A binder for this DRBM domain-containing protein from ginger (Zingiber officinale) faces a mixed surface. Isoleucines, leucines and aromatic rings lie along the site's helices, interspersed with charged side chains. The chemical problem is to cover the oily parts without stripping water from polar groups that get no partner in return.

The target sequence: MAEEFMHKNKLQEYAQRSAIPLPIYNTVNEGSPHGPRFRSSVIVDGSRFTSNCTFSNKKAAEQYAAKYALEAIRSFIRNNSLSLIPNNSAIFKSILYEYAVKMNLKLPTYETCTGLGTIPMFISSVSFDNKTFKGEFGRSKKEAEQIGARAVIKFILGLL

The starting design, a 63-residue minibinder with two helices: MKKLFKNFKKLSKRKKKFANKLIKINKEYEKKMKGKSKKEKRKIEIEFIVKILLTAKEFLYFQ

Structure prediction before any mutation:
């Protein structure tokens, strides 16, 4: 299903599961009757989210407003969660392991490749939740695995 | 950590619910960390971050 047709549905689901009022849309034609340019806003959880662009039809304008609201909501949760998580730590593999256990998911597996050259460089690929995540270069296999685990944690928080 | 949400009063209903869960998790973490060895602190930190991830997932992704 095309992602642009799902944003209003996702925002409605968010409101229903959150036990807050359903989203309310407001659309204004900022163009002319002959050449319309619609800008939509949506009210959800007591906040108004207004699109930063216009569209030639109302349906597209409303979908974009919903997308904009969802991203703002997700950004709040993601940013406040990330502020509590260290950037460079030797605990990411352990965190991912415990997360997998608590979520009753298959444990993560690691595959590390080495680069050629005078300075050893390592990249780990992490298989988790039927997806593969590739970290950045590390100076050792152990470091590369931690970087790979961090990439998965960032994906869980919606940063990738 | 008490400054995690300086503008808590201005947060919407749903954002307050999320913030309260994080504040509770942080208070439990601080209590558990008192008088612990380095090895014990590492385990408590891992548990803390996993709880944050689980809480964020609950609020980010709907089942």
């Amino acid at each position: 299903m095309a992602e642009e047709f799902m944003h209003k549905n996702k925002l409605q689901e968010y409101a229903q599961r959150s036990a807050i009022p359903l989203p309310i849309y407001n659309t204004v034609n900022e163009g002319s009757p002959h050449g319309p340019r619609f800008r939509s806003s949506v009210i959800v959880d007591g906040s108004r989210f207004t699109s930063n662009c216009t569209f030639s039809n109302k349906k597209a304008a409303e979908q974009y407003a919903a997308k904009y609201a969802l991203e703002a909501i997700r950004s709040f949760i993601r940013n406040n969660s990330l502020s509590l998580i260290p950037n460079n730590s030797a605990i990411f593999k352990s965190i991912l392991y415990e997360y997998a256990v608590k979520m009753n998911l298959k444990l993560p597996t690691y595959e590390t490749c080495t680069g050629l050259g005078t300075i050893p460089m390592f990249i780990s690929s992490v298989s988790f939740d039927n997806k593969t995540f590739k970290g950045e270069f590390g100076r050792s296999k152990k470091e590369a695995e931690q970087i790979g685990a961090r990439a998965v944690i960032k994906f869980i928080l919606g940063l990738l | 950590m008490k400054k995690l949400f300086k503008n808590f009063k201005k947060l919407s209903k749903r954002k307050k619910k999320f913030a309260n869960k994080l504040i509770k998790i942080n208070k439990e973490y601080e209590k558990k960390m008192k008088g612990k060895s380095k090895k014990e602190k590492r385990k408590i930190e891992i548990e803390f971050i996993v709880k944050i991830l689980l809480t964020a997932k609950e609020f980010l992704y709907f089942q």

All structures here are computed, and each effect is judged from the modelled interface rather than measured. Each round makes swaps in the parent, the best binder so far.

What comes of L to I at position 4 with R to D at position 42? Predicted binding is reduced, and the parent stays. Loop residue 4 loses target L84. In the second helix, aspartate still touches target I91 but trades a hydrogen bond to the backbone of A90 for one to N88. Either swap could be responsible.

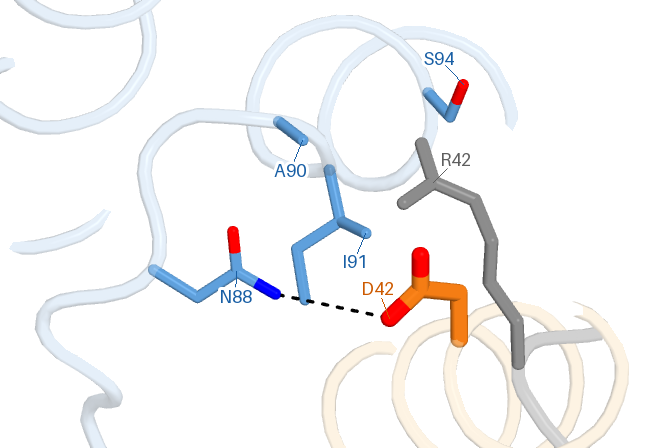
R to D at position 42 near target N88, A90 and I91, with the old side chain gray, the new one orange and target residues blue. Here and below, any dashes link polar atoms that lie close in one sampled model; the discussion ignores those that don't recur across predictions.

Does L to M at position 54 matter? Predicted binding is essentially unchanged, so leucine remains. From the second helix, both side chains meet target Y99, K102 and M103, suggesting that either supplies enough nonpolar surface.

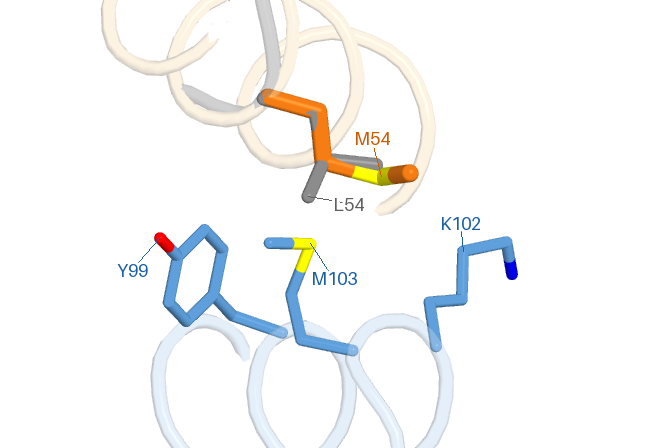
L to M at position 54, beside target Y99, K102 and M103.

How about R to I at position 14, in the first helix? This swap is predicted to stabilize the complex and enters the parent. Arginine's hydrogen bond to target S18 goes, but isoleucine keeps contact with Y14 and S18, retains the backbone bond to D45, and now rests against I20 and D45. A compact hydrocarbon probably suits the neighborhood of target I20 better than a long, charged chain.

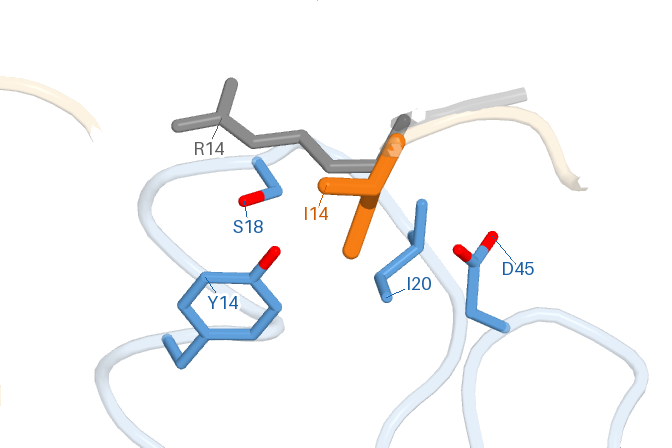
R to I at position 14, among target Y14, S18, I20 and D45.

What happens with K to P at position 6 and Y to P at position 61? Predicted binding improves, and both loop swaps carry forward. Position 6 has no lasting target contact either way. Binder Y61 lay against target Y14 and R17, hydrogen bonding to the Y14 backbone; proline instead nestles among Y14, L70, I73 and R74. Binder E58 and L60 also gain backbone hydrogen bonds to target R17. Proline's rigid ring may shape the tail to fit, though the swaps were not tested separately.

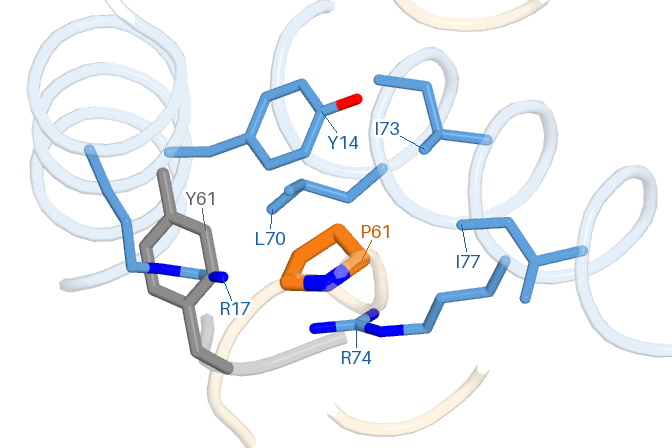
Y to P at position 61 near target Y14, L70, I73 and R74, with the old binder overlaid on the new pose.

Do K to R at position 57 and F to Y at position 59 shift anything? The prediction holds about level, and neither is kept. Near the second helix's end, residue 57 still meets target M103 and residue 59 still meets target I77, as befits swaps that preserve a charge and a ring.

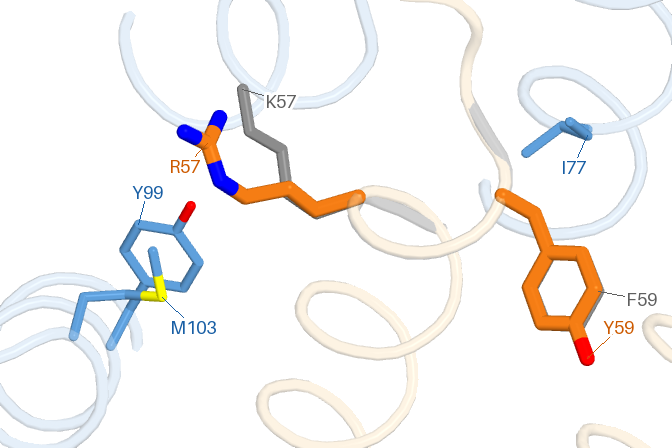
K to R at position 57 and F to Y at position 59, with target I77 and M103.

What follows from L to V at position 4 plus L to F at position 53? The pair is predicted to destabilize the complex greatly and is dropped. The shorter valine loses target L84. Phenylalanine, in the second helix, keeps target I153 and L157 but exchanges Y99 for I85 and I95, while binder F48 also loses target L84. The ring may be too bulky here, although position 4 could share the blame.

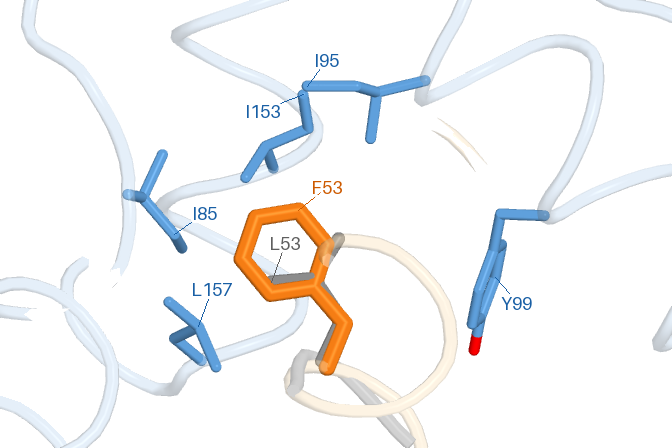
L to F at position 53, among target I85, I95, Y99, I153 and L157.

And K to M at position 13? There is little change in predicted binding, so the parent stands. This first-helix position gives up a backbone hydrogen bond to target D45, and methionine only grazes I20 and D45. The contacts do not explain why that loss is tolerated.

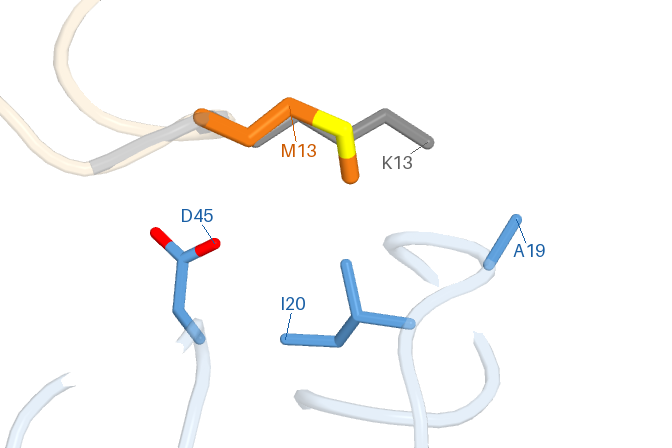
K to M at position 13, near target A19, I20 and D45.

How does S to V at position 12 fare? It lowers predicted binding, and serine stays. Valine still touches target D45 from the loop but has no hydroxyl to offer its carboxylate. The lost hydrogen bond is the likely cost, despite new contacts elsewhere with target Y14.

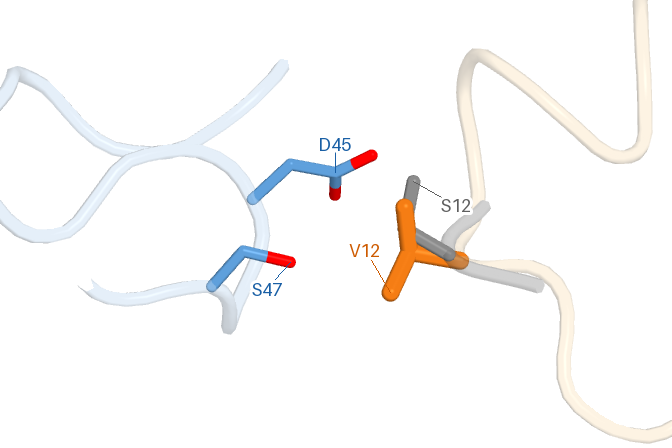
S to V at position 12, beside target D45 and S47.

What about L to R at position 11 with F to V at position 62? Together these loop swaps are predicted to destabilize the complex, so both are discarded. Arginine abandons leucine's nonpolar contact with target F76. Valine preserves the backbone bond to target R74 but no longer reaches R17. Each removes packing, and their effects cannot be separated.

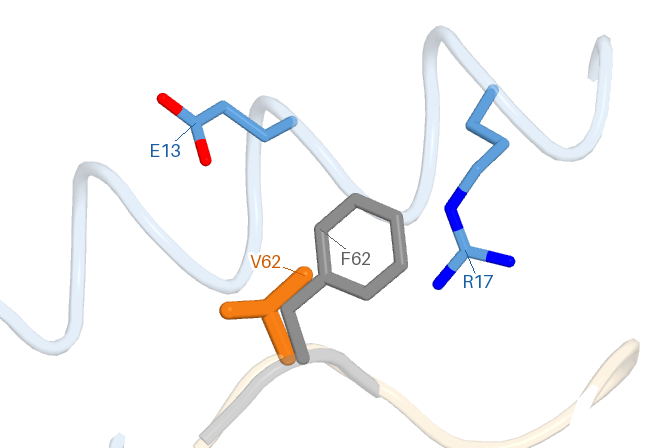
F to V at position 62, near target E13 and R17.

Does R to K at position 42 make a difference? Predicted binding stays much the same, and arginine is retained. Both residues lean on target I91, presumably through the hydrocarbon stretch of their long side chains.

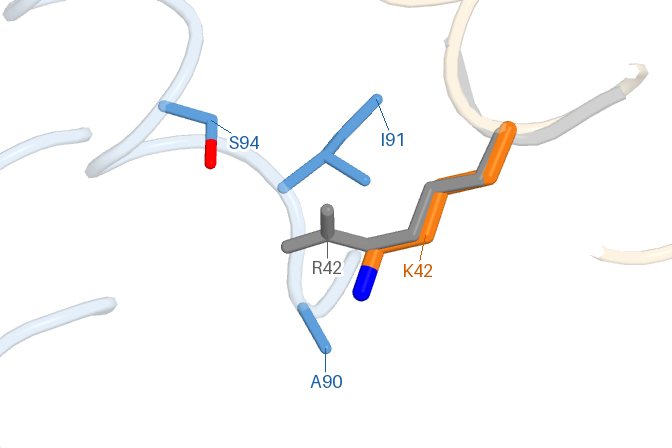
R to K at position 42, with target A90, I91 and S94.

Where do I to L at position 14 and F to Y at position 48 lead? They leave predicted binding about where it was, and the parent holds. Leucine trades target I20 for Y14 while keeping S18 and D45. Tyrosine, in the second helix, only brushes target L84, which phenylalanine covered. Position 14 seems to accept either branched hydrocarbon.

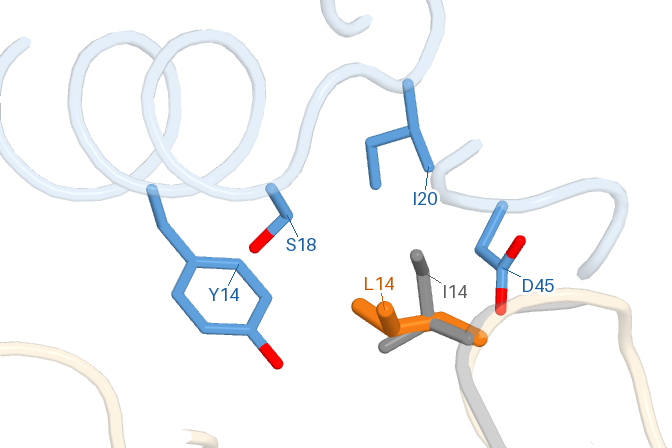
I to L at position 14, among target Y14, S18, I20 and D45.

What does F to S at position 5 do? Predicted binding falls, so phenylalanine stays. Its ring lay against target N80, which little serine scarcely reaches. This loop position appears to benefit from a broad side chain, even beside a polar partner.

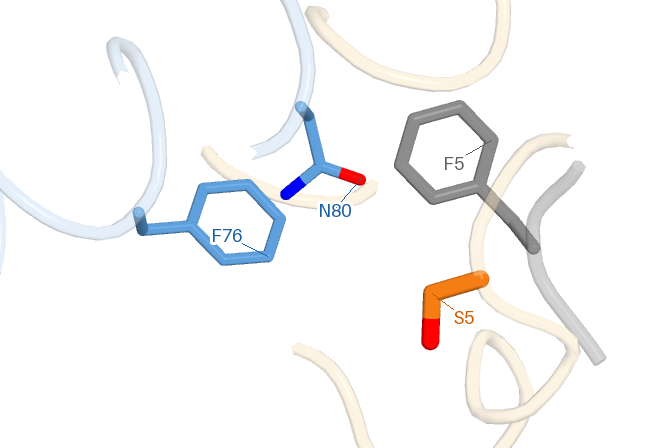
F to S at position 5, near target F76 and N80.

How does the complex respond to K to I at position 15 and V to A at position 50? Predicted binding drops sharply, and neither swap survives. Residue 15 still contacts target F76. In the second helix, alanine loses target I95 and meets E98 and K102 instead. Binder E47 gains a salt bridge to target K102 but also approaches the like-charged E98. Lost nonpolar contact and repulsion may both contribute, though neither swap is isolated.

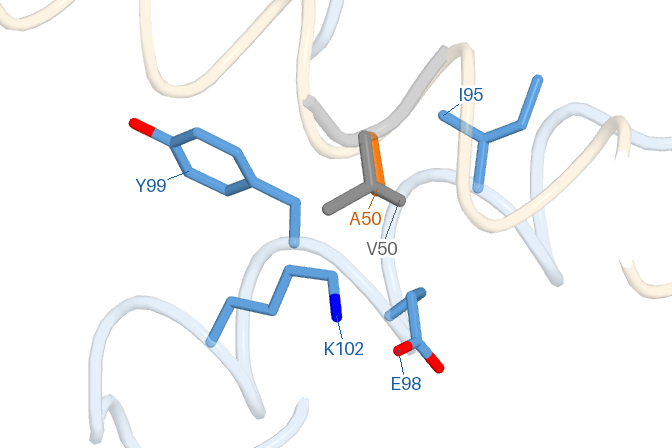
V to A at position 50, with target I95, E98, Y99 and K102.

What of F to N at position 5 with V to I at position 50? This combination is predicted to destabilize the complex severely, leaving the parent in place. Asparagine, like serine, hardly reaches target N80. Isoleucine keeps target I95 and adds E98, Y99 and K102, while binder L54 loses target K102. Crowding at position 50 may compound the loss of the ring at position 5.

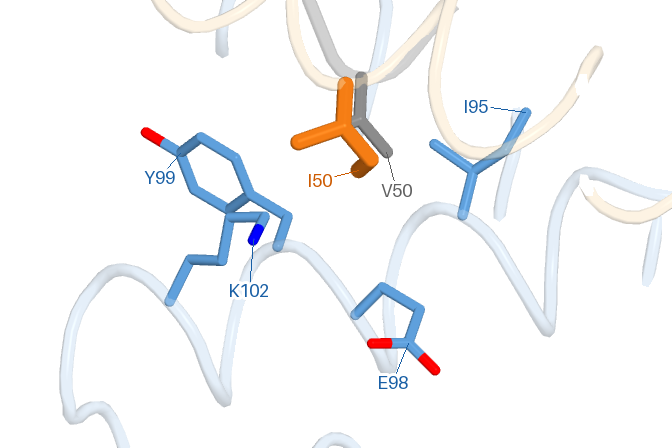
V to I at position 50, with target I95, E98, Y99 and K102.

What is the effect of F to I at position 59 and F to Y at position 62? Predicted binding is reduced, and both are set aside. Isoleucine maintains contact with target I77, and tyrosine keeps its links to target R17 and R74 while adding E13. The contacts offer no clear reason for the decline.

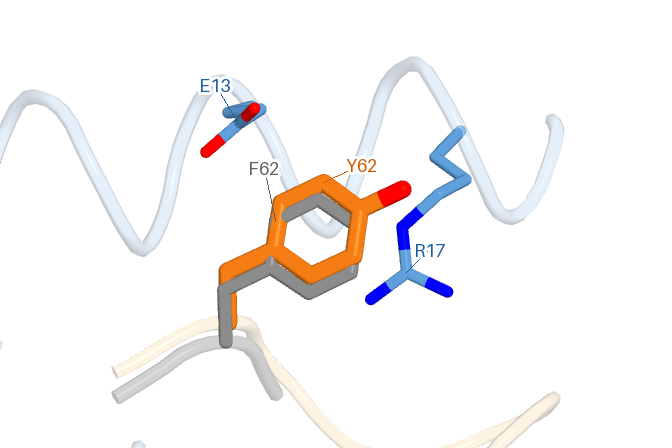
F to Y at position 62, beside target E13 and R17.

How do I to V at position 49 and L to V at position 53 compare with the parent? Predicted binding is roughly unchanged, and they are not adopted. Residue 49 loses target P86 but keeps I85 and I95; residue 53 loses target I153 and L157 but keeps Y99. New contacts from binder L22 to target L84 and binder V50 to target K102 may compensate.

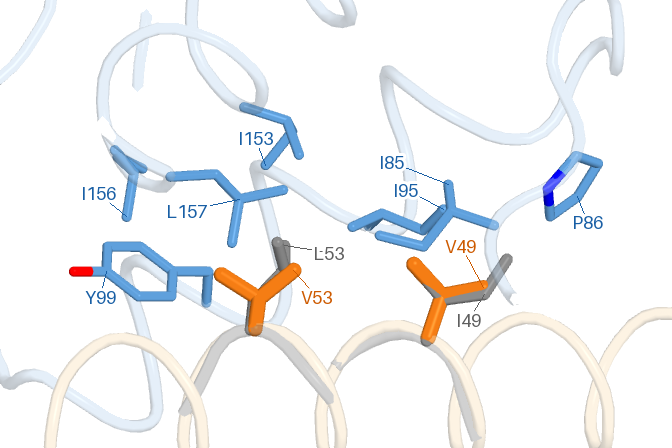
I to V at position 49 and L to V at position 53, near target I85, P86, I95, Y99, I153 and L157.

What results from P to K at position 6 and P to F at position 61? The swaps are predicted to destabilize the complex, so both prolines stay. Position 6 still makes no lasting contact. Phenylalanine sits against target Y14 and R17, much as tyrosine did, leaving L70, I73 and R74. Binder F62 takes over some of that surface, but binder E58 and L60 lose their backbone bonds to target R17. This supports a role for P61 in shaping the tail, again without isolating it.

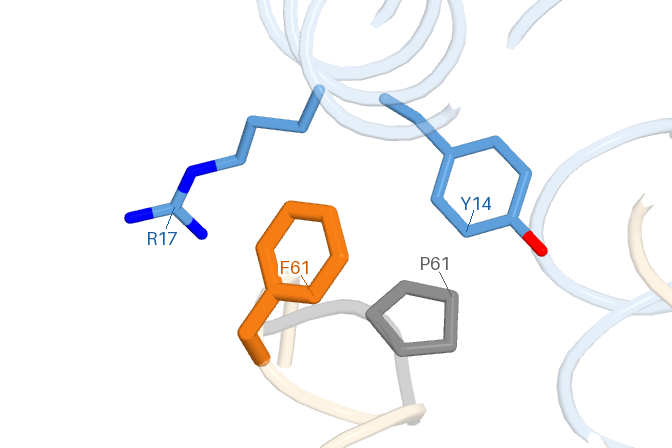
P to F at position 61 near target Y14 and R17, with the old binder overlaid on the new pose.

How does L to E at position 60 turn out? Predicted binding weakens, and leucine remains. Glutamate forms a salt bridge with target R74 but surrenders leucine's nonpolar contacts with R74, I77 and L157. Binder E58 and F62 also lose backbone bonds to the target. The charge pair apparently cannot repay those losses.

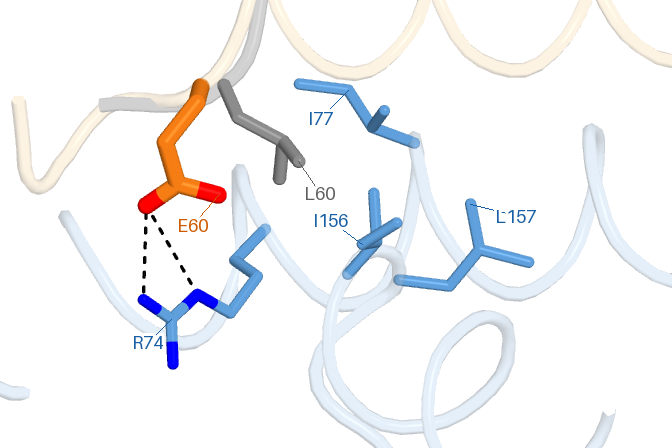
L to E at position 60, among target R74, I77 and L157.

The best design is the parent from round four, carrying K to P at position 6, R to I at position 14 and Y to P at position 61. Its predicted binding is greatly improved over the start, and its interface is modelled with confidence.

Its sequence: MKKLFPNFKKLSKIKKKFANKLIKINKEYEKKMKGKSKKEKRKIEIEFIVKILLTAKEFLPFQ

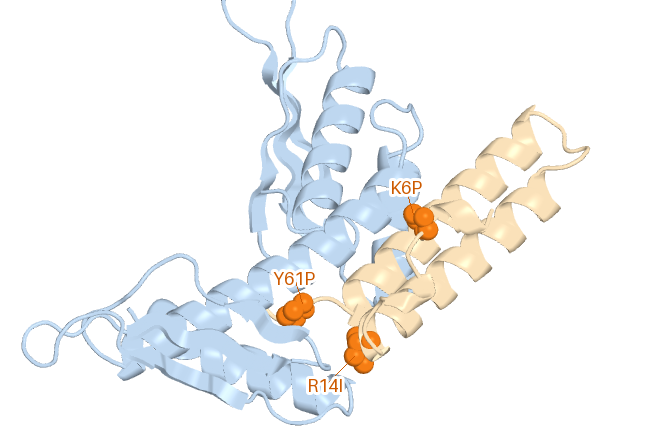
The final complex, with the target pale blue, the binder pale orange and side chains that differ from the start as orange spheres.

What does this target want? Around the binder's first helix, the predictions favor a branched hydrocarbon at 14, serine at 12 to hydrogen bond with target D45, and phenylalanine at 5. Leucines at 4 and 11 look worth keeping, on evidence from paired swaps. Along the second helix, they favor modestly sized nonpolar residues at 49, 53 and 54, with valine at 50 against target I95. In the tail, they favor leucine at 60, probably proline at 61 and phenylalanines at 59 and 62, and a backbone placed to bond with target R17.

The predictions argue against small polar residues at 5 and against trading leucine's packing at 60 for a salt bridge. Resizing position 50 or putting phenylalanine at 53 also looks risky: each, alongside a second swap, came with a large predicted loss.